# Side-chain swaps in a nanobody against Msr2443

The target was the Msr2443 protein from Mesorhizobium.

Target sequence: MSEPTVAQATESIYASLRADNADIDVHIATLKAALAREGTKQAVFDPTKLAQNNRQGRKLMQAYFRQRGVSVSFSN

Starting nanobody, numbered sequentially like the target: QVQLVESGGGLVQSGDSLRLSCTASGRNLVFYLMGWYRQAPGKRRELVADINYLGDTNYADSVKGRFTISRDNTKDTVYLQMNSLKPEDTAVYYCNARSYFSGSDYWGKGTQVTVSS

Predicted starting complex, target first:
């Protein structure tokens, strides 16, 4: 069974946010491992795919992921 | 489901202090704004204080300088330290958790605070 890609782990984050953070820390760890395998420094999220797109939520997301070693940016 | 359980309410005299606690269970509340609202008889429920995961706070003008909200993310617990209590602080105090992302909004059952002069 292949390891999740950055794209697959990103989709799992969107699903977790819609489901009240279900397994969010597991999905962040998976994303971190995928970023390392692909040599990618930042996870890029589409803010229109967040369940609710608001600046305070995005700020918390970036801070929480950073604490877990994942740098997050948002696409235009 | 998220369950919010308040404790720490009671009857005190004017000038006393109380500390309210609200413990959340059921979900990781990292992306929730958590806080306290209060409702006195015949009045609308009003915000007292809220706090996000990063510790950013907001207070009602009527409690600034007297009340302090804090959050222990390792225990999923929010505290309201209420100092210099006044009779006008008498109300049922409700814990609230509102998600920044999912739109979920949870309320505790409330705890009574009564301040006699």
């Amino acid at each position: 069974m292949s390891e999740p890609t950055v794209a697959q782990a990103t989709e799992s984050i969107y699903a977790s946010l819609r489901a009240d953070n279900a397994d969010i820390d597991v999905h962040i760890a998976t994303l971190k491992a995928a970023l390392a395998r692909e040599g990618t420094k930042q996870a890029v999220f589409d803010p229109t795919k967040l369940a609710q797109n608001n600046r305070q939520g995005r700020k918390l997301m970036q801070a929480y992921f950073r604490q877990r070693g994942v740098s997050v940016s948002f696409s235009n | 489901q998220v369950q919010l359980v308040e404790s720490g309410g009671g009857l005190v005299q004017s000038g006393d202090s109380l500390r309210l606690s609200c413990t959340a269970s059921g979900r990781n509340l990292v992306f929730y704004l958590m806080g306290w609202y209060r409702q006195a008889p015949g009045k609308r429920r009003e915000l007292v204080a809220d706090i996000n995961y990063l510790g950013d706070t907001n207070y009602a003008d009527s409690v600034k300088g007297r009340f302090t909200i804090s959050r222990d993310n390792t225990k999923d617990t929010v505290y309201l330290q209420m100092n210099s209590l006044k009779p006008e602080d008498t109300a049922v105090y409700y814990c609230n958790a509102r998600s920044y992302f999912s739109g979920s909004d949870y309320w505790g059952k409330g705890t009574q605070v009564t301040v006699s002069s």

All structures and binding effects described here were computed, and none was measured.

## V30G, F101M and S104T

The first mutant ranked far worse than the starting nanobody, which remained the baseline. Originally, binder V30 in CDR1 rested against target Y64. In CDR3, F101 packed against target L17, L50, G57 and M61, while S104 hydrogen-bonded to target D20. No reliable binding pose emerged for the mutant. Glycine removed a packing side chain and methionine replaced a rigid ring with a flexible chain, so either might have loosened the fit.

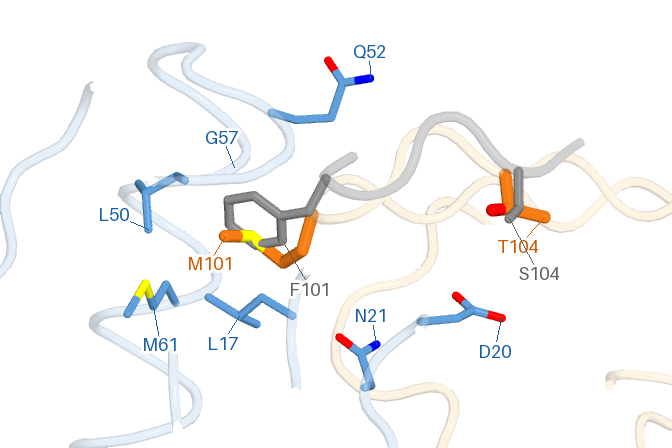
F101M and S104T near target L17, D20, L50 and M61, with old side chains gray, new ones orange and target residues blue. Each close-up shows one of several predicted models, with close polar atoms joined by dashes; the description keeps to bonds found in a majority of the models.

## Y100F and G103L

These CDR3 swaps left predicted binding about the same, and neither was kept. Binder F100, like the tyrosine, lay against target Q56, G57 and L60 and hydrogen-bonded to N54 through its backbone, suggesting that the hydroxyl contributed little here. Binder L103 packed against target Q52, which glycine had only grazed, and binder S99 and S102 gained backbone hydrogen bonds to that residue. The extra contacts brought no net benefit.

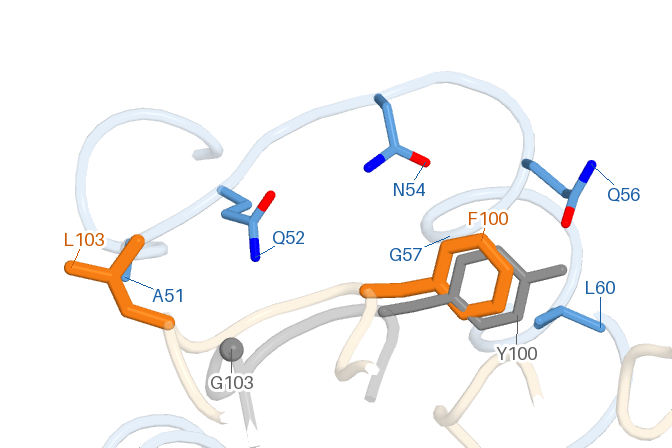
Y100F and G103L beside target Q52, N54, Q56, G57 and L60.

## L54M, F101L and S104D

Predicted affinity was lower for this mutant, so the baseline stood. In CDR2, binder M54 kept leucine's contact with target L60 but lost A63. Binder L101 held target L17, G57 and M61, gave up L50 and added a backbone hydrogen bond to A51. The likeliest liability was binder D104, which replaced a hydrogen bond to target D20 with a nearby like charge. Binder S102 also lost its bond to D20.

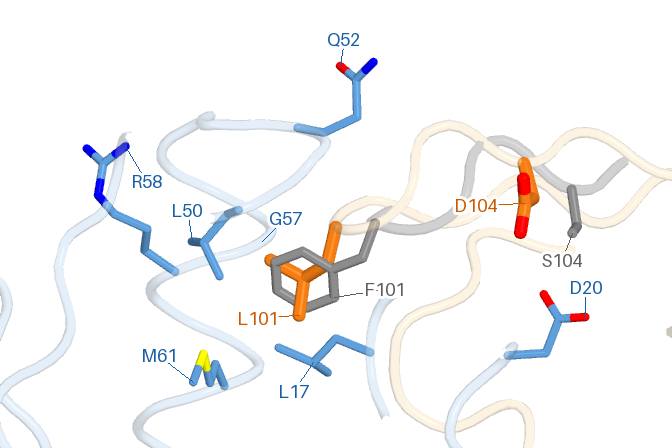
F101L and S104D with target L17, D20, L50, G57 and M61.

## V30I, L54K and Y106F

This mutant came out ahead in the prediction and became the baseline. The larger binder I30 reached target L60 as well as Y64, whereas K54 made no lasting contact in place of leucine's packing on target L60 and A63. In CDR3, binder F106 packed against target D20, to which the tyrosine had hydrogen-bonded. Elsewhere, binder R27 gained a salt bridge to D20, and binder N28 lost its hydrogen bonds to target N21 and Y64. With gains and losses so mixed, no single swap could take the credit.

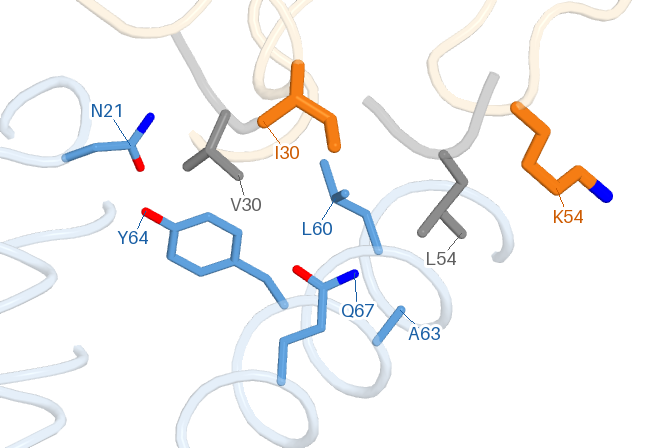
V30I and L54K near target L60, A63 and Y64.

## I30V and Y32F

The predicted effect of these CDR1 swaps was positive, and both were carried forward. The restored binder V30 touched only target Y64. Binder F32 still packed against target D20 but lacked tyrosine's hydrogen bond to it. Binder N28 recovered its bonds to target N21 and Y64, and binder F31 regained target L17, although the R27 salt bridge disappeared. The loop may have settled into a better fit that outweighed the polar contacts lost at D20.

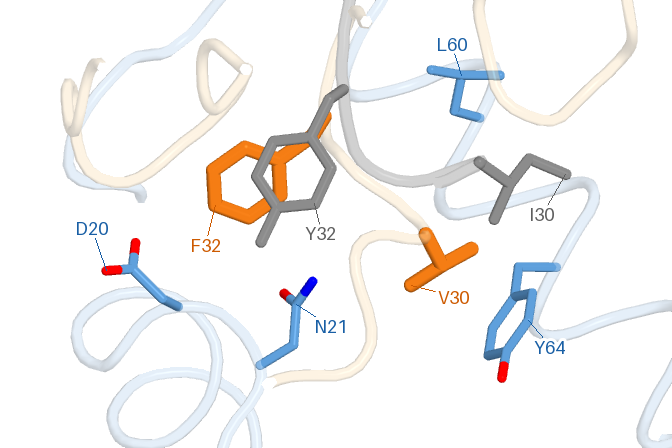
I30V and Y32F beside target D20, N21, L60 and Y64.

## F31L and F32A

Predicted binding was much weaker, and the swaps were discarded. In the baseline, binder F31 sat among target L17, L60, M61, Y64 and F65, while F32 leaned on target D20. The mutant could not be placed on the target with confidence. Removing neighboring rings probably left too little side chain to cover this hydrophobic patch and support CDR1.

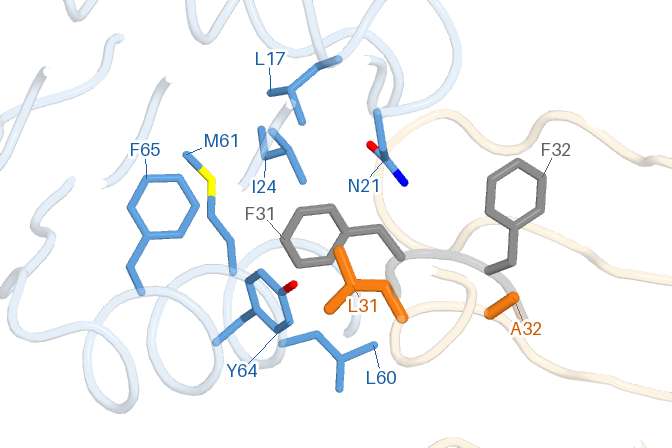
F31L and F32A with target L17, L60, M61, Y64 and F65.

## L29E and Y100H

This pair fell far behind the baseline in the prediction. Binder L29 had only brushed target N21, while Y100 had covered target Q56, G57 and L60. The mutant's pose was uncertain. Glutamate may have disturbed CDR1 or brought negative charge too near target D20, and the smaller, more polar histidine may have covered the helix poorly.

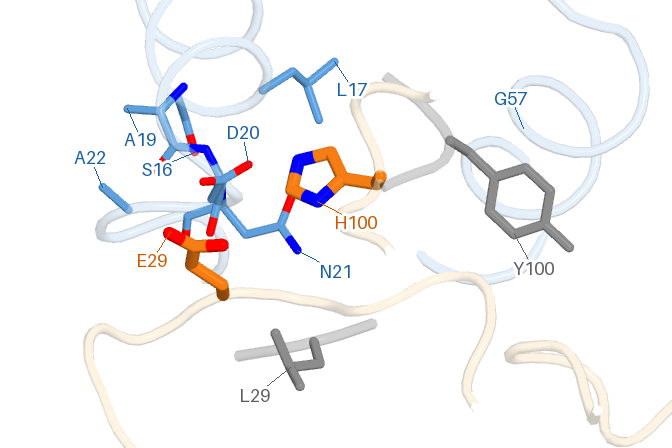
Y100H and L29E, with the mutant laid onto the earlier design's pose, near target L17, D20, N21 and G57.

## R27N, V30F and Y100S

The mutant ranked much worse and was set aside. Binder R27 had hydrogen-bonded to the backbone of target A19 and lain along D20 and A22, V30 had met target Y64, and Y100 had covered the helix around target G57. No dependable pose remained. Asparagine lacked arginine's reach and charge, phenylalanine added bulk, and serine removed a broad ring, any of which could have contributed.

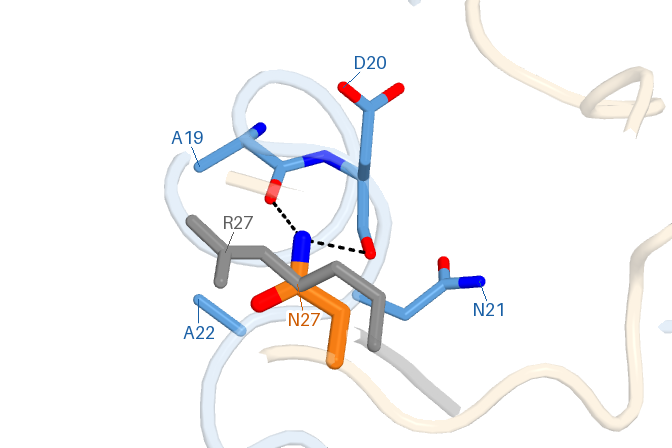
R27N beside target A19, D20, N21 and A22.

## S99H, Y100N and S102R

Predicted affinity was far lower with these CDR3 swaps, and the baseline was retained. Binder H99 packed against target L17 and D20 and hydrogen-bonded to N21, where serine had made little contact. Binder R102 turned serine's hydrogen bond to D20 into a salt bridge and also bonded to the backbone of target R18. However, binder N100 kept only target G57 and the backbone bond to N54, losing Q56 and L60. The new polar contacts apparently could not make up for the missing ring.

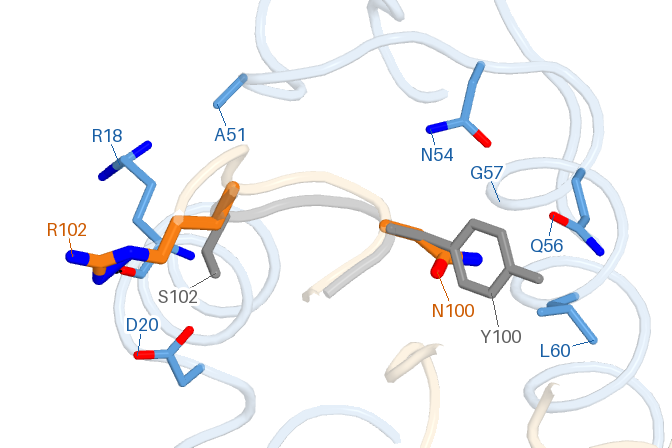
S102R and Y100N with target R18, D20, N54, Q56, G57 and L60.

## N28S and Y100F

The predicted effect was strongly negative, so neither swap was kept. Binder N28 had hydrogen-bonded to target Y64 and, through its backbone, to N21, while Y100 had lain against target Q56, G57 and L60. The mutant yielded no trustworthy pose. Because Y100F had been tolerated alongside G103L, suspicion fell on the shorter serine at 28, though that earlier comparison used a different baseline.

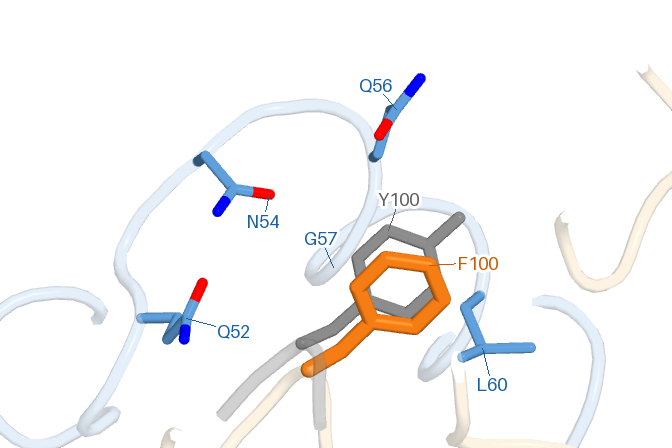
Y100F against target Q52, N54, Q56, G57 and L60.

## Y53F, K54L and F101L

Predicted binding was stronger, and this mutant became the baseline. In CDR2, binder F53 added target Q67 to tyrosine's contact with Y64. Binder K54 had by now come to rest on target L60, and the restored leucine reached A63 too, a plausible match for this nonpolar helix surface. Binder L101 lost target L50 but kept L17, G57, M61 and the backbone bond to Q52, to which binder S99 now also bonded. F101L had earlier appeared in a poorer mutant, so its success here suggested that its companions, L54M or S104D, had been responsible.

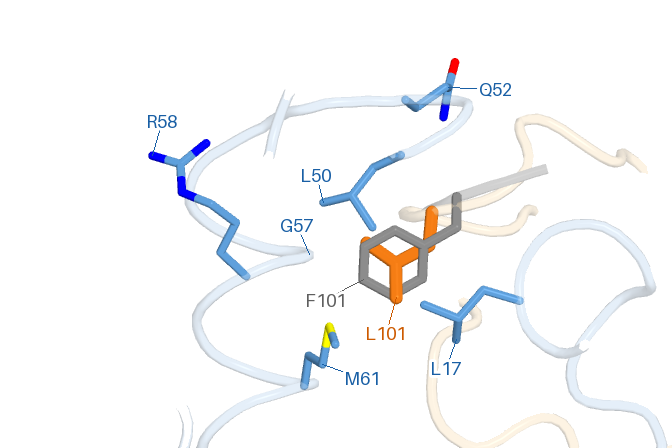
F101L among target L17, L50, Q52, G57 and M61.

## L29Y and S99L

This mutant ranked far below the new baseline and was dropped. Binder L29 had scarcely met target N21, and S99 had bonded to target Q52 through its backbone. The mutant's placement was unresolved, and those sparse contacts did not explain the loss. The larger side chains may have distorted their own loops.

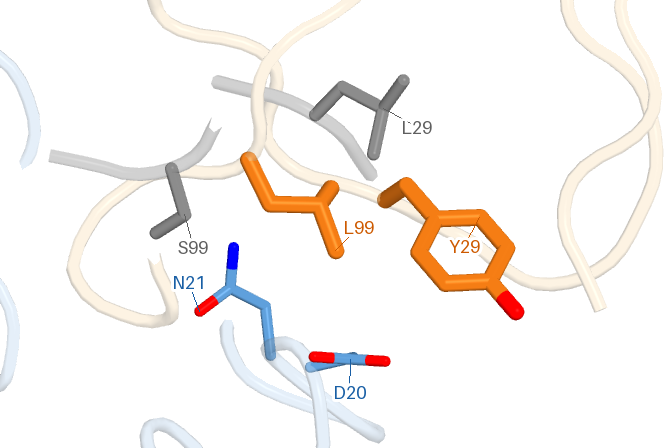
S99L and L29Y near target D20 and N21.

## V30D, L101Y and G103T

These swaps came out far behind in the prediction, leaving the baseline in place. Binder D30 added a hydrogen bond to valine's packing on target Y64. Binder Y101 kept leucine's contacts and added bonds to the backbone of target A51, G57 and M61, while T103, like glycine, hardly reached target Q52. Yet binder F31 lost target L60, and N28 lost its bond to target N21. Burying a charge and a hydroxyl in largely nonpolar surroundings may have cost more than the new bonds returned.

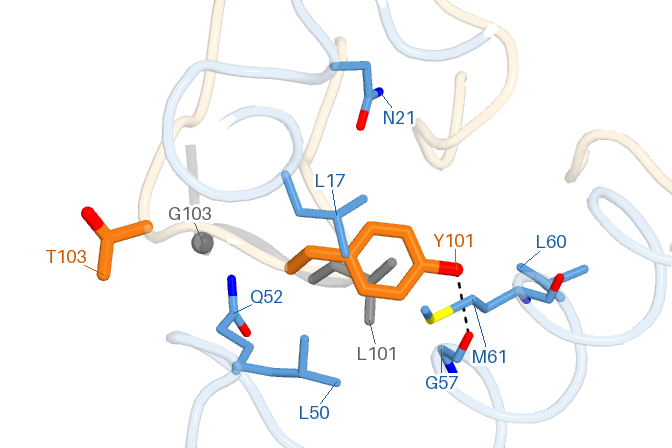
L101Y and G103T with target L17, Q52, G57 and M61.

## F32V, L54R and F106Y

Predicted affinity fell steeply, and the mutant was rejected. Binder F32 and F106 had both packed against target D20, and L54 against target L60 and A63. No convincing pose was found. Tyrosine at 106 and positively charged lysine at 54 had each appeared in earlier baselines, which pointed tentatively to the missing ring at 32, although arginine need not behave like lysine.

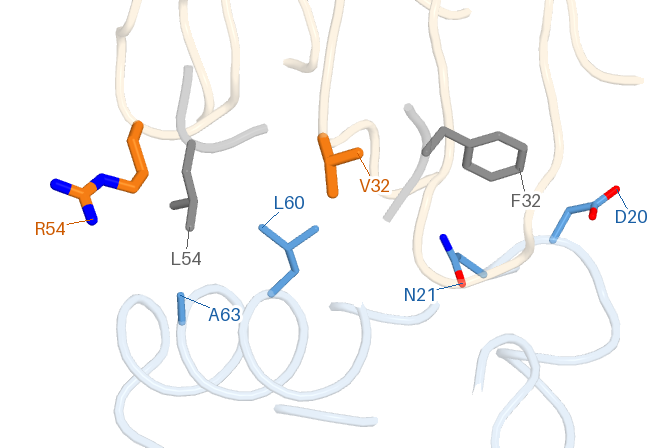
L54R and F32V near target D20, N21, L60 and A63.

## R27M, F31V and S104R

This combination ranked far worse and was not adopted. Binder R27 had bonded to the backbone of target A19, F31 had filled the patch around target L17, M61 and Y64, and S104 had bonded to target D20. The mutant had no well-defined pose. Methionine could not supply arginine's hydrogen bond, valine was probably too small for the patch, and arginine at 104 may have been too bulky despite complementing D20 in charge.

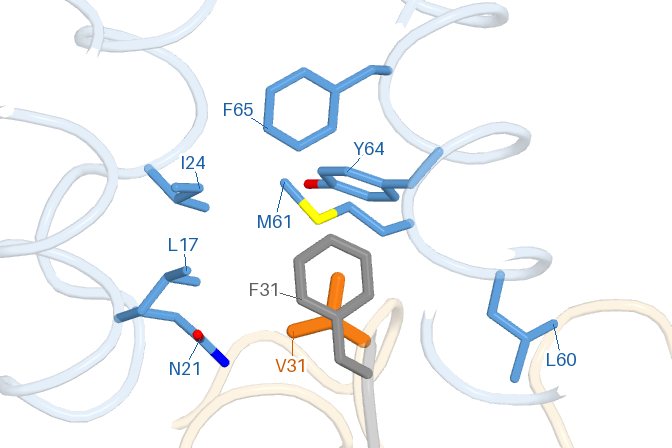
F31V facing target L17, N21, L60, M61, Y64 and F65.

## N28M, F31I and S102G

The predicted effect was sharply negative, and the baseline held. The swaps removed binder N28's amide near target Y64, F31's ring beside target L17 and M61, and S102's hydroxyl at target D20. Where the mutant would sit remained unclear. Isoleucine joined leucine and valine among the aliphatic replacements for F31 found in poor mutants, hinting that hydrophobicity alone was insufficient there.

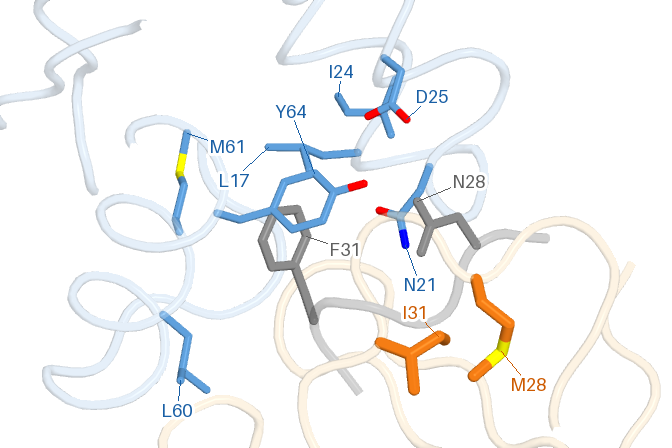
F31I and N28M with target L17, N21, L60, M61 and Y64.

## V30L and L54M

Predicted binding was much weaker for this pair, so it was not kept. Binder L30 retained target Y64 and added packing and a backbone bond to N21, while M54 matched leucine's contacts with target L60 and A63. Elsewhere, binder N28 lost its bond to target Y64, F31 lost target F65, and S99 lost its bond to target Q52. Unlike the β-branched valine and isoleucine, leucine at 30 may have shifted CDR1 unfavorably, though the methionine could also have contributed.

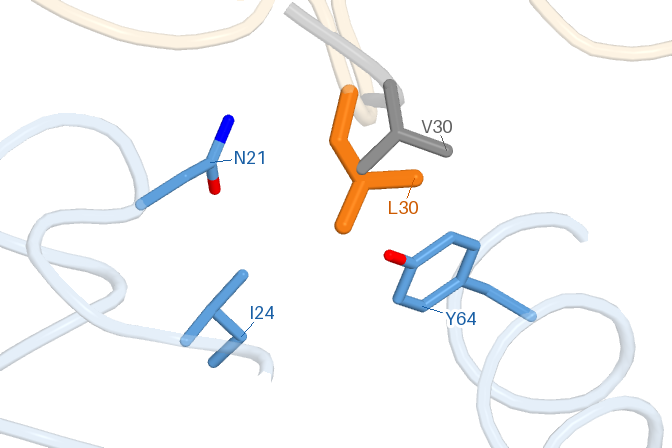
V30L beside target N21, I24 and Y64.

## F31E, F32Y and L101I

The mutant came out far behind in the prediction and was discarded. Binder F31 and L101 had shared the hydrophobic surface at target L17 and M61, with F32 against target D20. The mutant could not be positioned reliably. Tyrosine at 32 had been workable earlier, so charged glutamate in the nonpolar patch was the leading suspect, with isoleucine's different branching another possibility.

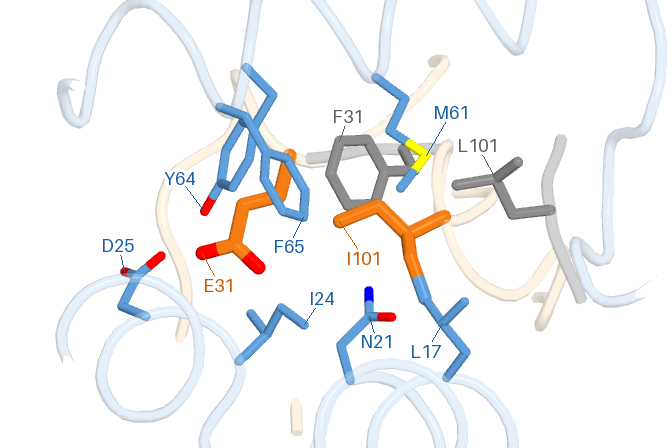
L101I and F31E near target L17, M61, Y64 and F65.

## The final design and the target's preferences

The best design was the baseline established by Y53F, K54L and F101L. It ranked far better than the start and had a confidently predicted interface. With positions 30 and 54 restored, its net swaps were Y32F, Y53F, F101L and Y106F.

Final nanobody: QVQLVESGGGLVQSGDSLRLSCTASGRNLVFFLMGWYRQAPGKRRELVADINFLGDTNYADSVKGRFTISRDNTKDTVYLQMNSLKPEDTAVYYCNARSYLSGSDFWGKGTQVTVSS

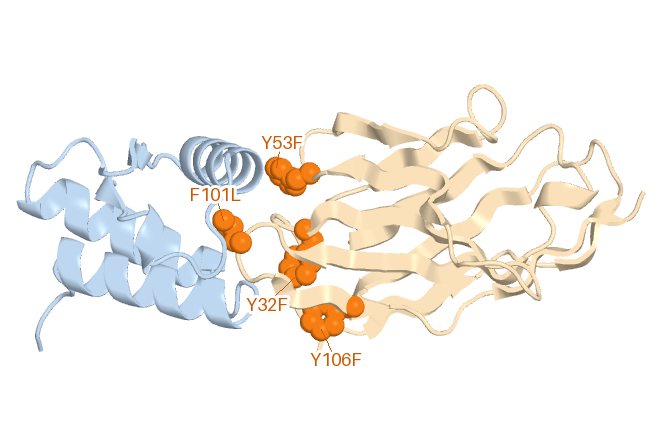
The final complex, with the target pale blue, the binder pale orange and side chains that differ from the start as orange spheres.

The predictions favored nonpolar coverage of target L17 and the helix from Q56 to Q67. On the binder, that meant phenylalanine at 31, an aromatic ring at 100, and leucine or phenylalanine at 101, with a small β-branched residue at 30, F53 and L54 alongside. Around target D20, they favored binder F32 and F106 for packing and small hydrogen-bonding serines at 102 and 104. Binder R27 and N28 supplied polar contacts to target A19, N21 and Y64, while the CDR3 backbone bonded to target Q52 and N54.

The predictions disfavored mutants that removed the rings at binder 31, 32 or 100, enlarged S99, placed negative charge beside target D20, or put charge into the hydrophobic patch. Because swaps were always combined, these preferences were inferences, but added hydrogen bonds and salt bridges did not rescue mutants in which the central packing had slipped.